# Designing a minibinder for an SMI1 / KNR4 family protein

The target is an SMI1 / KNR4 family protein from Eubacterium ventriosum, or possibly one domain of it.

Target sequence: MKLFDEGIKITKEDILEFEEKLNTKFPEAYVDFLLESNGGTPEEDLAFDFIDIASNKKNSTDIREFYIFYPEGESSYDDIIKVNYIMKSEGLVPEECLVFADDSAGNPICMKTGGENQESIFFCDHELENTNDGYLLMSKVADSFDEFIEKLYIIE

Starting binder, 64 residues: GIHRDGDEGMEVDLDEETGIITVTFYRYDPDAGDYVETKEKSFPVADLTFVERVIIAYHLRQPQ

Computed backbone of the complex, before any changes:
């Protein structure tokens, strides 16, 4: 998978600082991904399938962008620290989740960072009715970040 | 004006005739003693994604 518009190269030390800022431990597969590419936009149009939890039917969506870590202060919509702070402050995703990407509609893609199903990947659909607690409704996509990457396919 | 959240700020301008939204990001610079522009983006408001809308709405609720 080739990415463009990546963030600046980051080190393991940078990642430790980001874990502290987000009060979470990143899965090893995601750390390895970040060390190779600090986020960015897929050069190819990539999609993945999942079972929609609301309908119990197979559905698919794409990836627009993997969010970026900005160690030195450029801030934008794709700043993963800002995205997670705001999404959690708005009560849209649980604290034990890390939003790391979105689809073309801006639906978040996140990973569980604690609790049950730790490391599992979820698709959060903003067009469905939120849970009683106010969170975006989440459909499981994969058991890990590595599995999520393996499930991506090129759409034409 | 600039809507401020700690060291970060945002300003939004919508040209209602064209539907182009311009979003300007700011960060507090202690050397300048003020907020300085870090990035500016313009695009059709109809192209805003959900996450972008959430971020903009959050900042617009912050004090100017």
């Amino acid at each position: 998978m080739k990415l463009f518009d990546e963030g600046i190269k980051i080190t393991k030390e940078d990642i430790l600082e980001f874990e502290e800022k987000l009060n979470t431990k990143f899965p090893e597969a995601y750390v390895d991904f970040l060390l190779e590419s600090n986020g960015g936009t897929p050069e190819e149009d990539l999609a993945f399938d999942f079972i929609d939890i609301a309908s119990n039917k197979k559905n698919s969506t794409d990836i627009r962008e993997f969010y970026i870590f900005y160690p030195e202060g450029e801030s934008s919509y794709d700043d993963i620290i800002k995205v997670n702070y705001i999404m959690k402050s708005e009560g849209l995703v649980p604290e034990e989740c890390l939003v790391f990407a979105d689809d073309s509609a801006g639906n978040p893609i996140c990973m569980k960072t604690g609790g049950e199903n730790q490391e599992s990947i979820f698709f959060c659909d903003h067009e469905l009715e939120n849970t009683n607690d106010g969170y975006l409704l989440m459909s499981k996509v994969a058991d890990s970040f590595d599995e999520f990457i393996e499930k991506l396919y090129i759409i034409e | 004006g600039i809507h401020r959240d700690g060291d970060e700020g945002m300003e939004v301008d919508l040209d209602e005739e064209t539907g182009i939204i311009t979003v300007t990001f700011y960060r507090y610079d202690p050397d300048a003693g003020d907020y300085v522009e870090t990035k500016e983006k313009s695009f059709p408001v109809a192209d805003l994604t959900f996450v972008e809308r959430v971020i903009i709405a959050y900042h617009l609720r912050q004090p100017q």

The site includes a target helix bearing Lys82, Val83, Ile86, Met87 and Glu90, strand residues such as Arg64 and Pro108, and loops carrying Ser76, Tyr77, Leu92, Ala105, Gly106, His126 and Leu136.

All structures and binding outcomes here are predictions, with no experimental measurements behind them. Each mutant of the binder is made from and compared with the reference, the best design so far, initially the starting sequence.

## V54A/I55L

What happens when the binder's helix takes alanine at Val54 and leucine at Ile55?

Result: The predicted effect is strongly negative. In the reference, Val54 rests against target Met87 and Leu92, and Ile55 against target Tyr77 and Ile86. The mutant cannot be placed reliably. Poorer hydrophobic fit is plausible, but either mutation could be responsible.

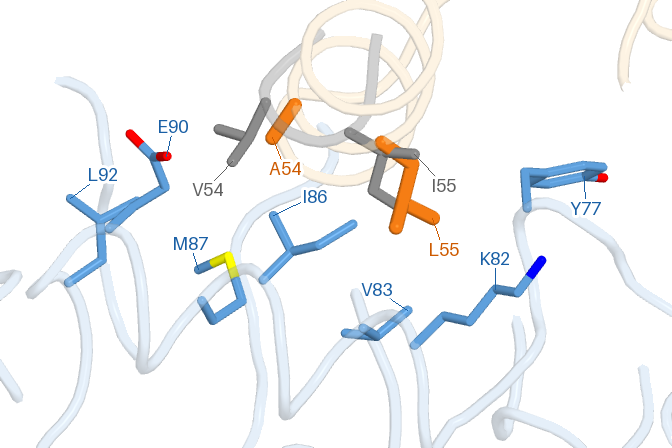
V54A/I55L near target Tyr77, Ile86, Met87 and Leu92, with old side chains gray, new ones orange and target residues blue. Only one of the repeated predictions is pictured each time, with dashes for its possible hydrogen bonds; the discussion ignores those that don't recur across predictions.

## F25W/E52I/R53F

How does the binder fare with a larger ring on its third strand and two helix charges made hydrophobic?

Result: It ranks far worse. Binder Phe25 originally lies along target Ser75, Ser76 and Tyr77, Glu52 meets the same tyrosine, and Arg53 grazes target His126. The mutant has no dependable bound structure, and the mutations' effects cannot be separated.

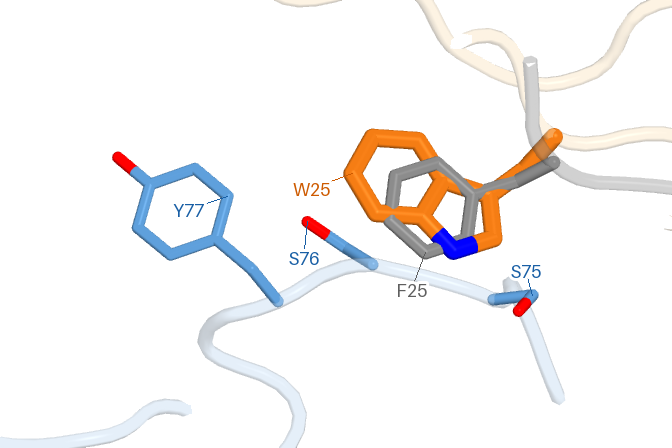
F25W beside target Ser75, Ser76 and Tyr77.

## T38M/T49Y

What if two binder threonines, on the fourth strand and in the loop before the helix, become larger residues?

Result: The pair is predicted to impair binding severely. Binder Thr38 only brushes target Ser75, whereas Thr49 sits against target Ala105 and Gly106. Tyrosine might crowd that loop, but the mutant's placement is too uncertain to tell.

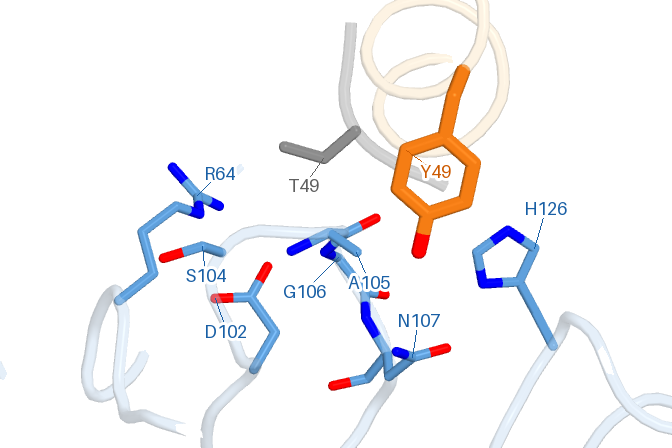
T49Y laid onto the reference pose, near target Ser104, Ala105, Gly106 and His126.

## F50V

What follows from trading Phe50, at the start of the binder's helix, for valine?

Result: The mutant is a much poorer predicted binder. The original ring contacts target Leu92, Gly106, His126 and Leu136, while its backbone hydrogen-bonds to that of target Ala105. With valine, no convincing complex emerges, probably because the short side chain cannot span this pocket.

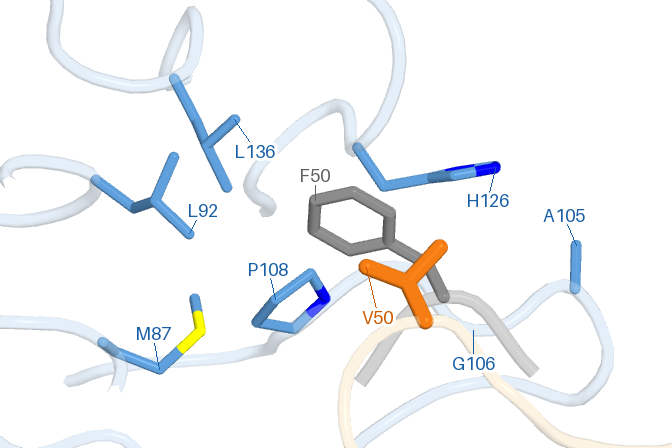
F50V among target Leu92, Gly106, His126 and Leu136.

## V54N

How does a polar amide fare at Val54 in the binder's helix?

Result: The mutant ranks far worse. Valine touches target Met87 and Leu92, while asparagine leaves the binding arrangement unresolved. These nonpolar neighbors likely offer an amide little compensation for the water it must shed.

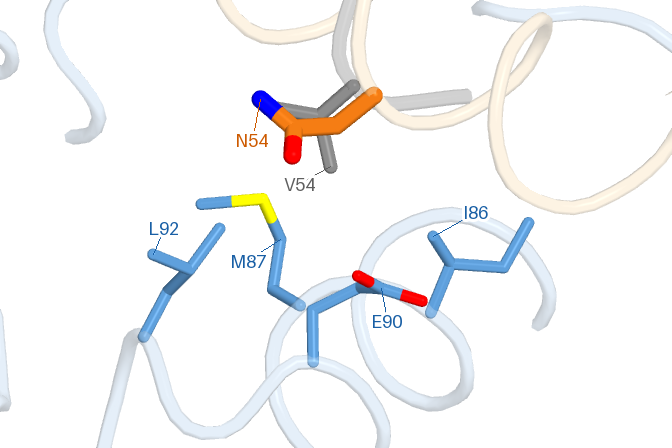
V54N near target Ile86, Met87, Glu90 and Leu92.

## F50W

What does tryptophan do in place of binder Phe50?

Result: The modelled interface improves, and this mutant becomes the reference. Trp50 keeps the phenylalanine's contacts and adds target Met87 and Pro108, suggesting that the larger ring fills the pocket more fully. Elsewhere, binder Val51 reaches target Met87, and binder Glu52 gains a salt bridge to target Arg64.

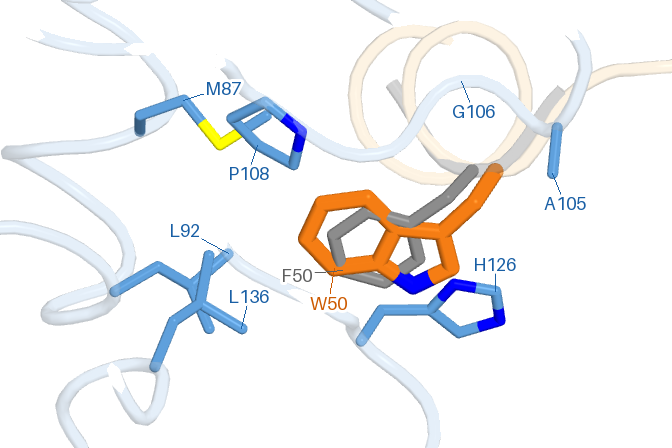
F50W among target Met87, Leu92, Pro108, His126 and Leu136.

## I55M

What changes when flexible methionine replaces branched Ile55 in the binder's helix?

Result: The predicted effect is negative. Met55 retains target Tyr77 and Ile86 and adds Lys82 and Val83. However, binder Trp50 loses target Gly106, and binder Val54 loses target Leu92. The local gain may come at the expense of fit along the helix.

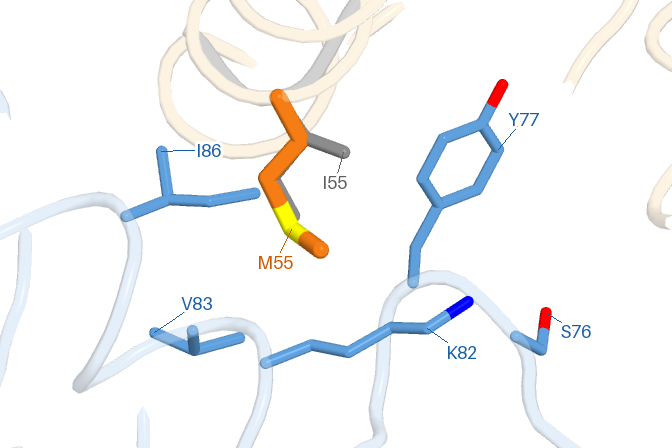
I55M beside target Tyr77, Lys82, Val83 and Ile86.

## F25L/E52Y

What if the binder gives up a ring at strand position 25 and acquires one at helix position 52?

Result: Predicted binding is greatly impaired. In the reference, Phe25 covers the target loop from Ser75 to Tyr77, and Glu52 touches target Tyr77 and pairs with target Arg64. No trustworthy pose remains to show which mutation matters more.

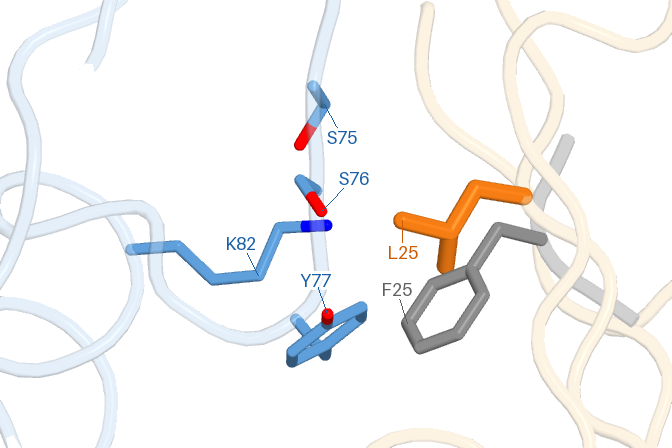
F25L near target Ser75, Ser76, Tyr77 and Lys82.

## I55Y

How does tyrosine compare with isoleucine at binder position 55?

Result: The mutant is a better predicted binder and is carried forward. Tyr55 keeps target Tyr77 and Ile86, adds Ser76, Lys82 and Val83, and hydrogen-bonds to the Ser76 backbone. Methionine reaches most of these too, so the rigid ring or its hydroxyl may make the difference. Target Lys82 also gains a salt bridge with binder Asp5 while losing its hydrogen bond to binder His59.

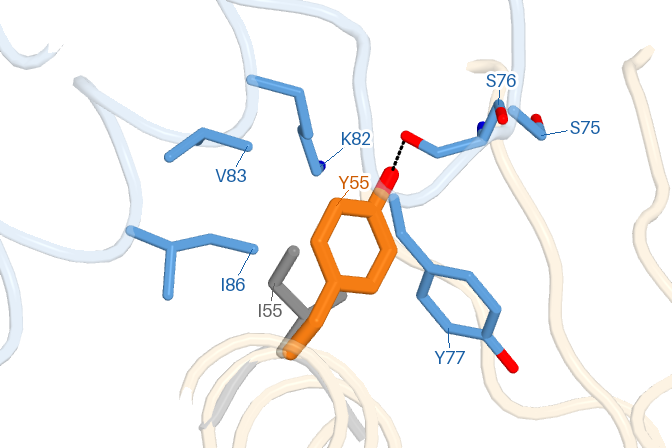
I55Y among target Ser76, Tyr77, Lys82, Val83 and Ile86.

## M10L/T24R

What comes of placing leucine on the binder's second strand and arginine on its third?

Result: The predicted effect is positive, and both mutations are kept. Neither position has a lasting target contact before or after, and binder Tyr55 loses touch with target Val83. The contacts do not explain the gain.

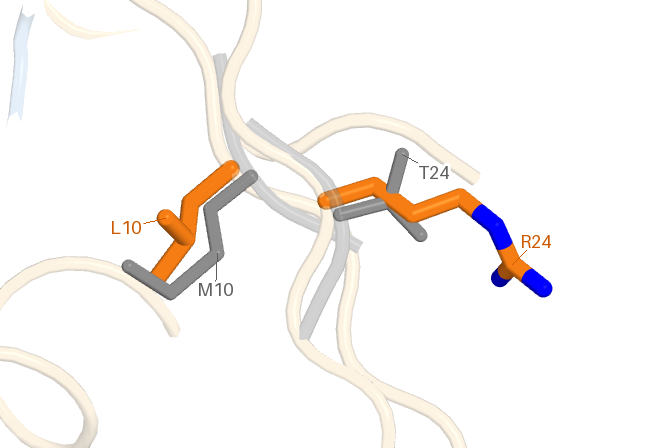
M10L/T24R, with no target residue close enough to draw.

## D5N/R27A

What happens when Asp5 and Arg27, on the binder's first and third strands, lose their charges?

Result: The modelled interface deteriorates. Asp5 forms a salt bridge with target Lys82, whereas Asn5 merely skims target Tyr85. Ala27 gives up the arginine's contact with target Gly73. Either loss could contribute.

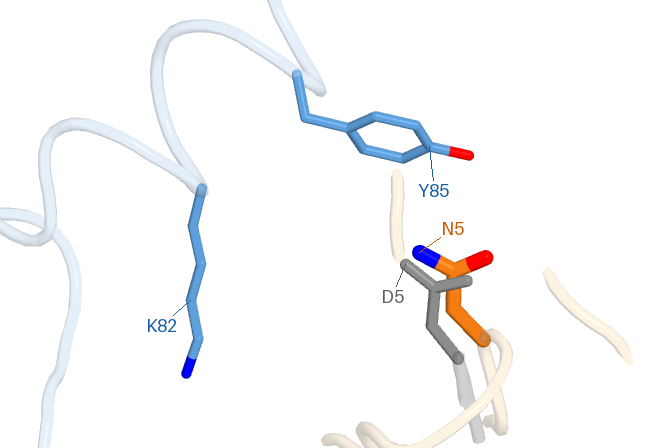
D5N near target Lys82 and Tyr85.

## E8T/H59F

How do threonine on the binder's second strand and phenylalanine late in its helix perform together?

Result: They are predicted to improve binding, and both join the reference. Thr8 replaces the glutamate's salt bridge to target Lys82 with a hydrogen bond and removes a negative charge near target Asp79. Phe59 settles against that lysine, which His59 scarcely reaches. Binder Val23 and Phe43 gain contact with target Tyr77, although binder Lys39 loses its salt bridge to target Glu74. Reduced repulsion and closer packing may both help.

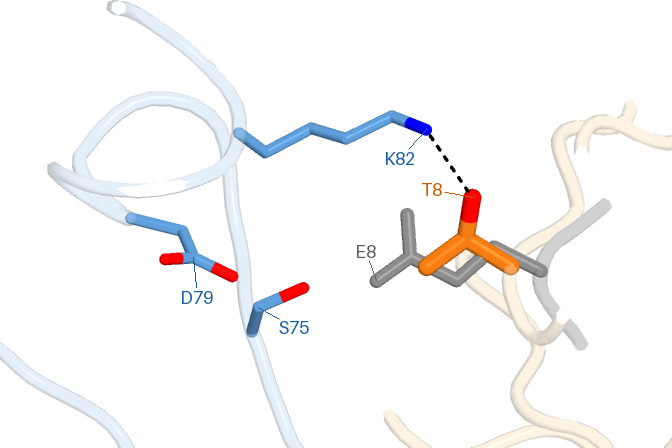
E8T beside target Ser75, Asp79 and Lys82.

## V51I/E52L

What if neighboring positions early in the binder's helix become more hydrophobic?

Result: The mutant ranks much worse. Val51 normally fits against target Met87 and Gly106, while Glu52 engages target Arg64 and Tyr77. Crowding or loss of the Arg64 salt bridge could be responsible, but the mutant's pose is too uncertain to decide.

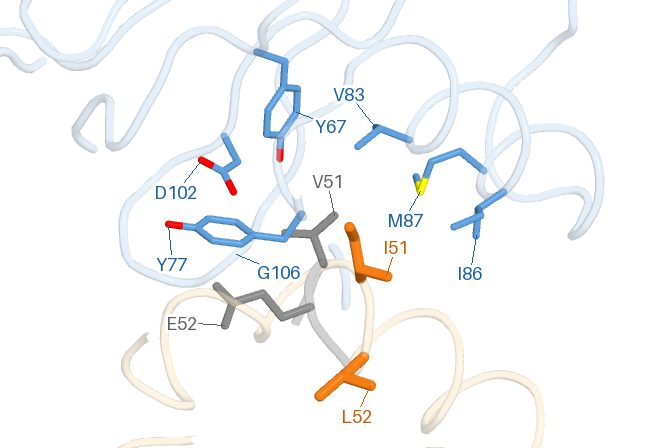
V51I/E52L near target Tyr77, Val83, Met87 and Gly106.

## F25V

What does valine alone do at Phe25 on the binder's third strand?

Result: The modelled interface deteriorates sharply. Phe25 contacts target Ser76 and Tyr77, but Val25 reaches only Ser75. Binder Phe43 also loses target Tyr77, and hydrogen bonds disappear from binder Thr8 to target Lys82 and from binder Lys41 to target Ser76. The phenyl ring appears to support the contacts around it.

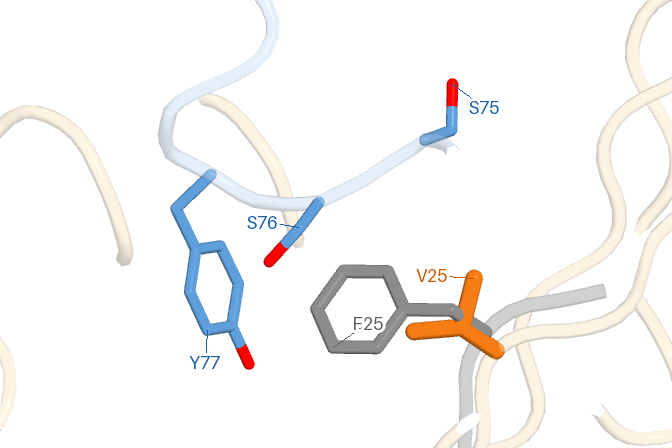
F25V beside target Ser75, Ser76 and Tyr77.

## Y35F/W50F/Y55F

How does the binder respond when one strand aromatic and two helix aromatics all become phenylalanine?

Result: It is a poorer predicted binder. Position 35 makes no persistent target contact either way. Phe50 loses target Met87 and Leu92, while Phe55 keeps the tyrosine's partners and adds target Ser76. Binder Lys41 loses its hydrogen bond to that serine, though others form elsewhere. No single mutation can be blamed.

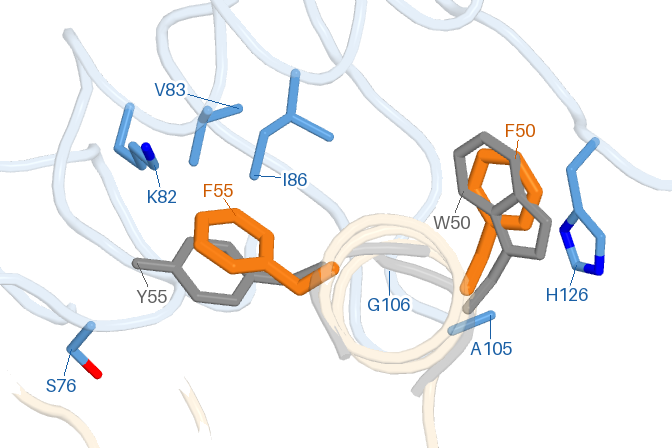
W50F/Y55F near target Ser76, Lys82, Ile86, Gly106 and His126.

## R61K

Does it matter whether arginine or lysine occupies position 61, at the end of the binder's helix?

Result: The predicted effect is about neutral, so Arg61 stays. Both form a salt bridge with target Glu90, suggesting that either positive side chain serves.

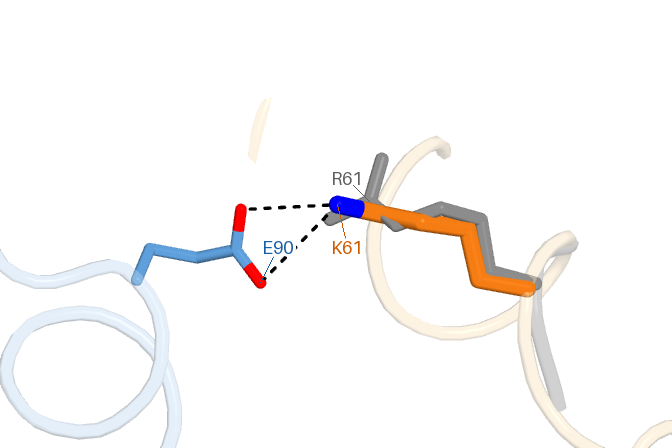
R61K beside target Glu90.

## W50F

What happens when binder Trp50 alone returns to phenylalanine?

Result: The mutant ranks about the same, and the reference keeps Trp50. Phe50 loses target Met87 and Leu92, but binder Val51 gains contact with target Val83 and a backbone hydrogen bond to target Gly106, perhaps compensating. Tryptophan's earlier advantage seems to depend on context. This also points toward Y35F, Y55F or the combination as the problem in Y35F/W50F/Y55F.

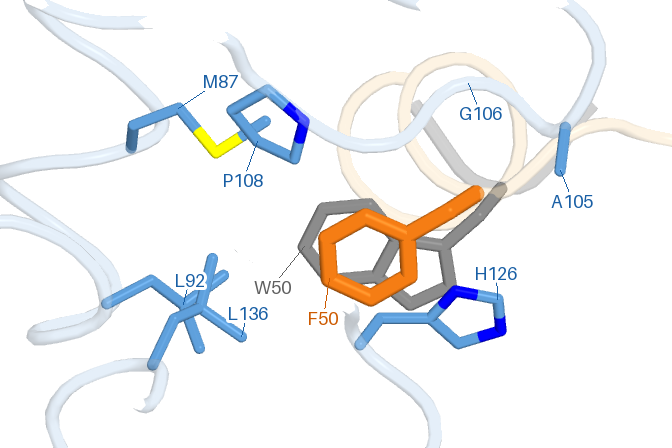
W50F among target Met87, Leu92, Pro108, His126 and Leu136.

## I2L/E16P/F43K

What do two binder loop mutations and a lysine on the fourth strand produce?

Result: The mutant ranks better and becomes the reference. Positions 2 and 16 have no stable target contact before or after, and Lys43 gives up the phenylalanine's contact with target Tyr77. That contact seems dispensable here, but the gain remains unexplained.

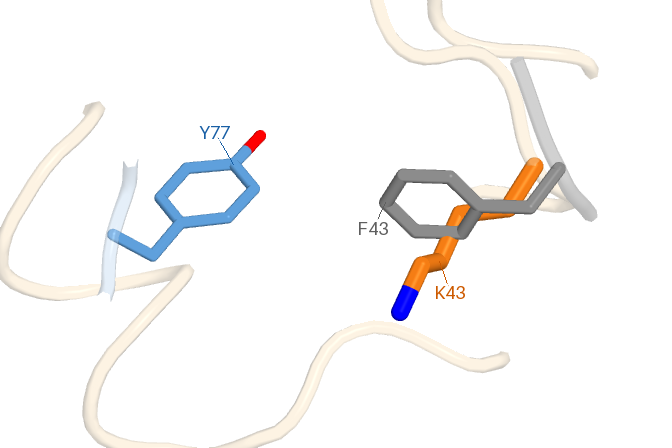
F43K near target Tyr77.

## V51K/R61Y

What if the binder's helix gains a positive charge at position 51 and loses one at 61?

Result: The predicted effect is strongly negative. Lys51 loses the valine's contact with target Met87. It reaches target Tyr67, Asp102 through a salt bridge and the Tyr77 backbone through a hydrogen bond, but lies near the like-charged target Arg64. Tyr61 abandons the salt bridge to target Glu90. Repulsion, charge burial or the lost pairing may outweigh the new bonds.

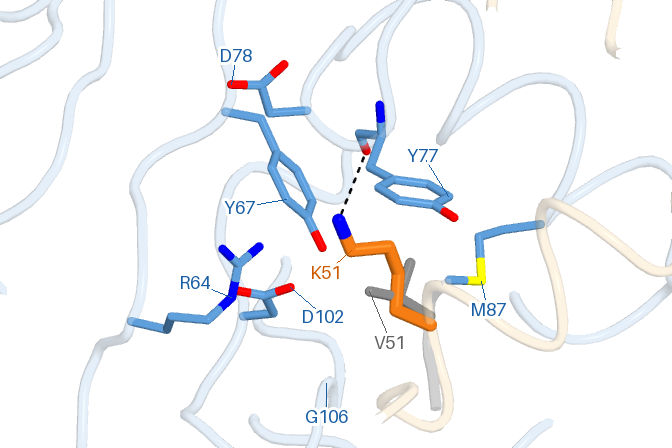
V51K among target Arg64, Tyr67, Tyr77, Met87 and Asp102.

## The final design

The best design combines I2L/E8T/M10L/E16P/T24R/F43K/F50W/I55Y/H59F. It ranks far better than the start, and its interface is predicted with confidence.

Final sequence: GLHRDGDTGLEVDLDPETGIITVRFYRYDPDAGDYVETKEKSKPVADLTWVERVYIAYFLRQPQ

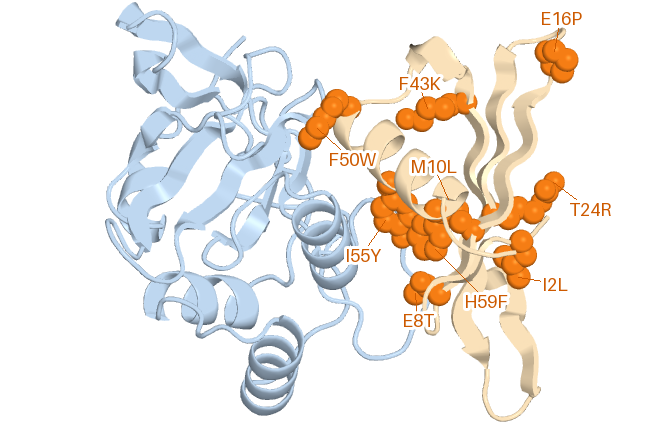
The whole final complex, with the target pale blue, the binder pale orange and side chains that differ from the start as orange spheres.

## What this target wants

The predictions favor aromatic side chains at three binder positions. Position 50 takes tryptophan or phenylalanine in the pocket around target Pro108, His126 and Leu136. Tyrosine at 55 lies between target Tyr77 and the helix bearing Lys82 and Ile86. Phenylalanine at 25 covers target Ser76 and Tyr77.

Around these, the favored designs keep valines at binder positions 51 and 54 and a positive charge at 61, opposite target Glu90. They surround target Lys82 with binder Asp5, Thr8 and Phe59, though these residues' individual contributions are untested.

The predictions argue against valine at binder positions 25 or 50, asparagine at 54 and methionine at 55. Replacing binder Val51 or Glu52 also looks risky, although every such mutant carries other mutations too.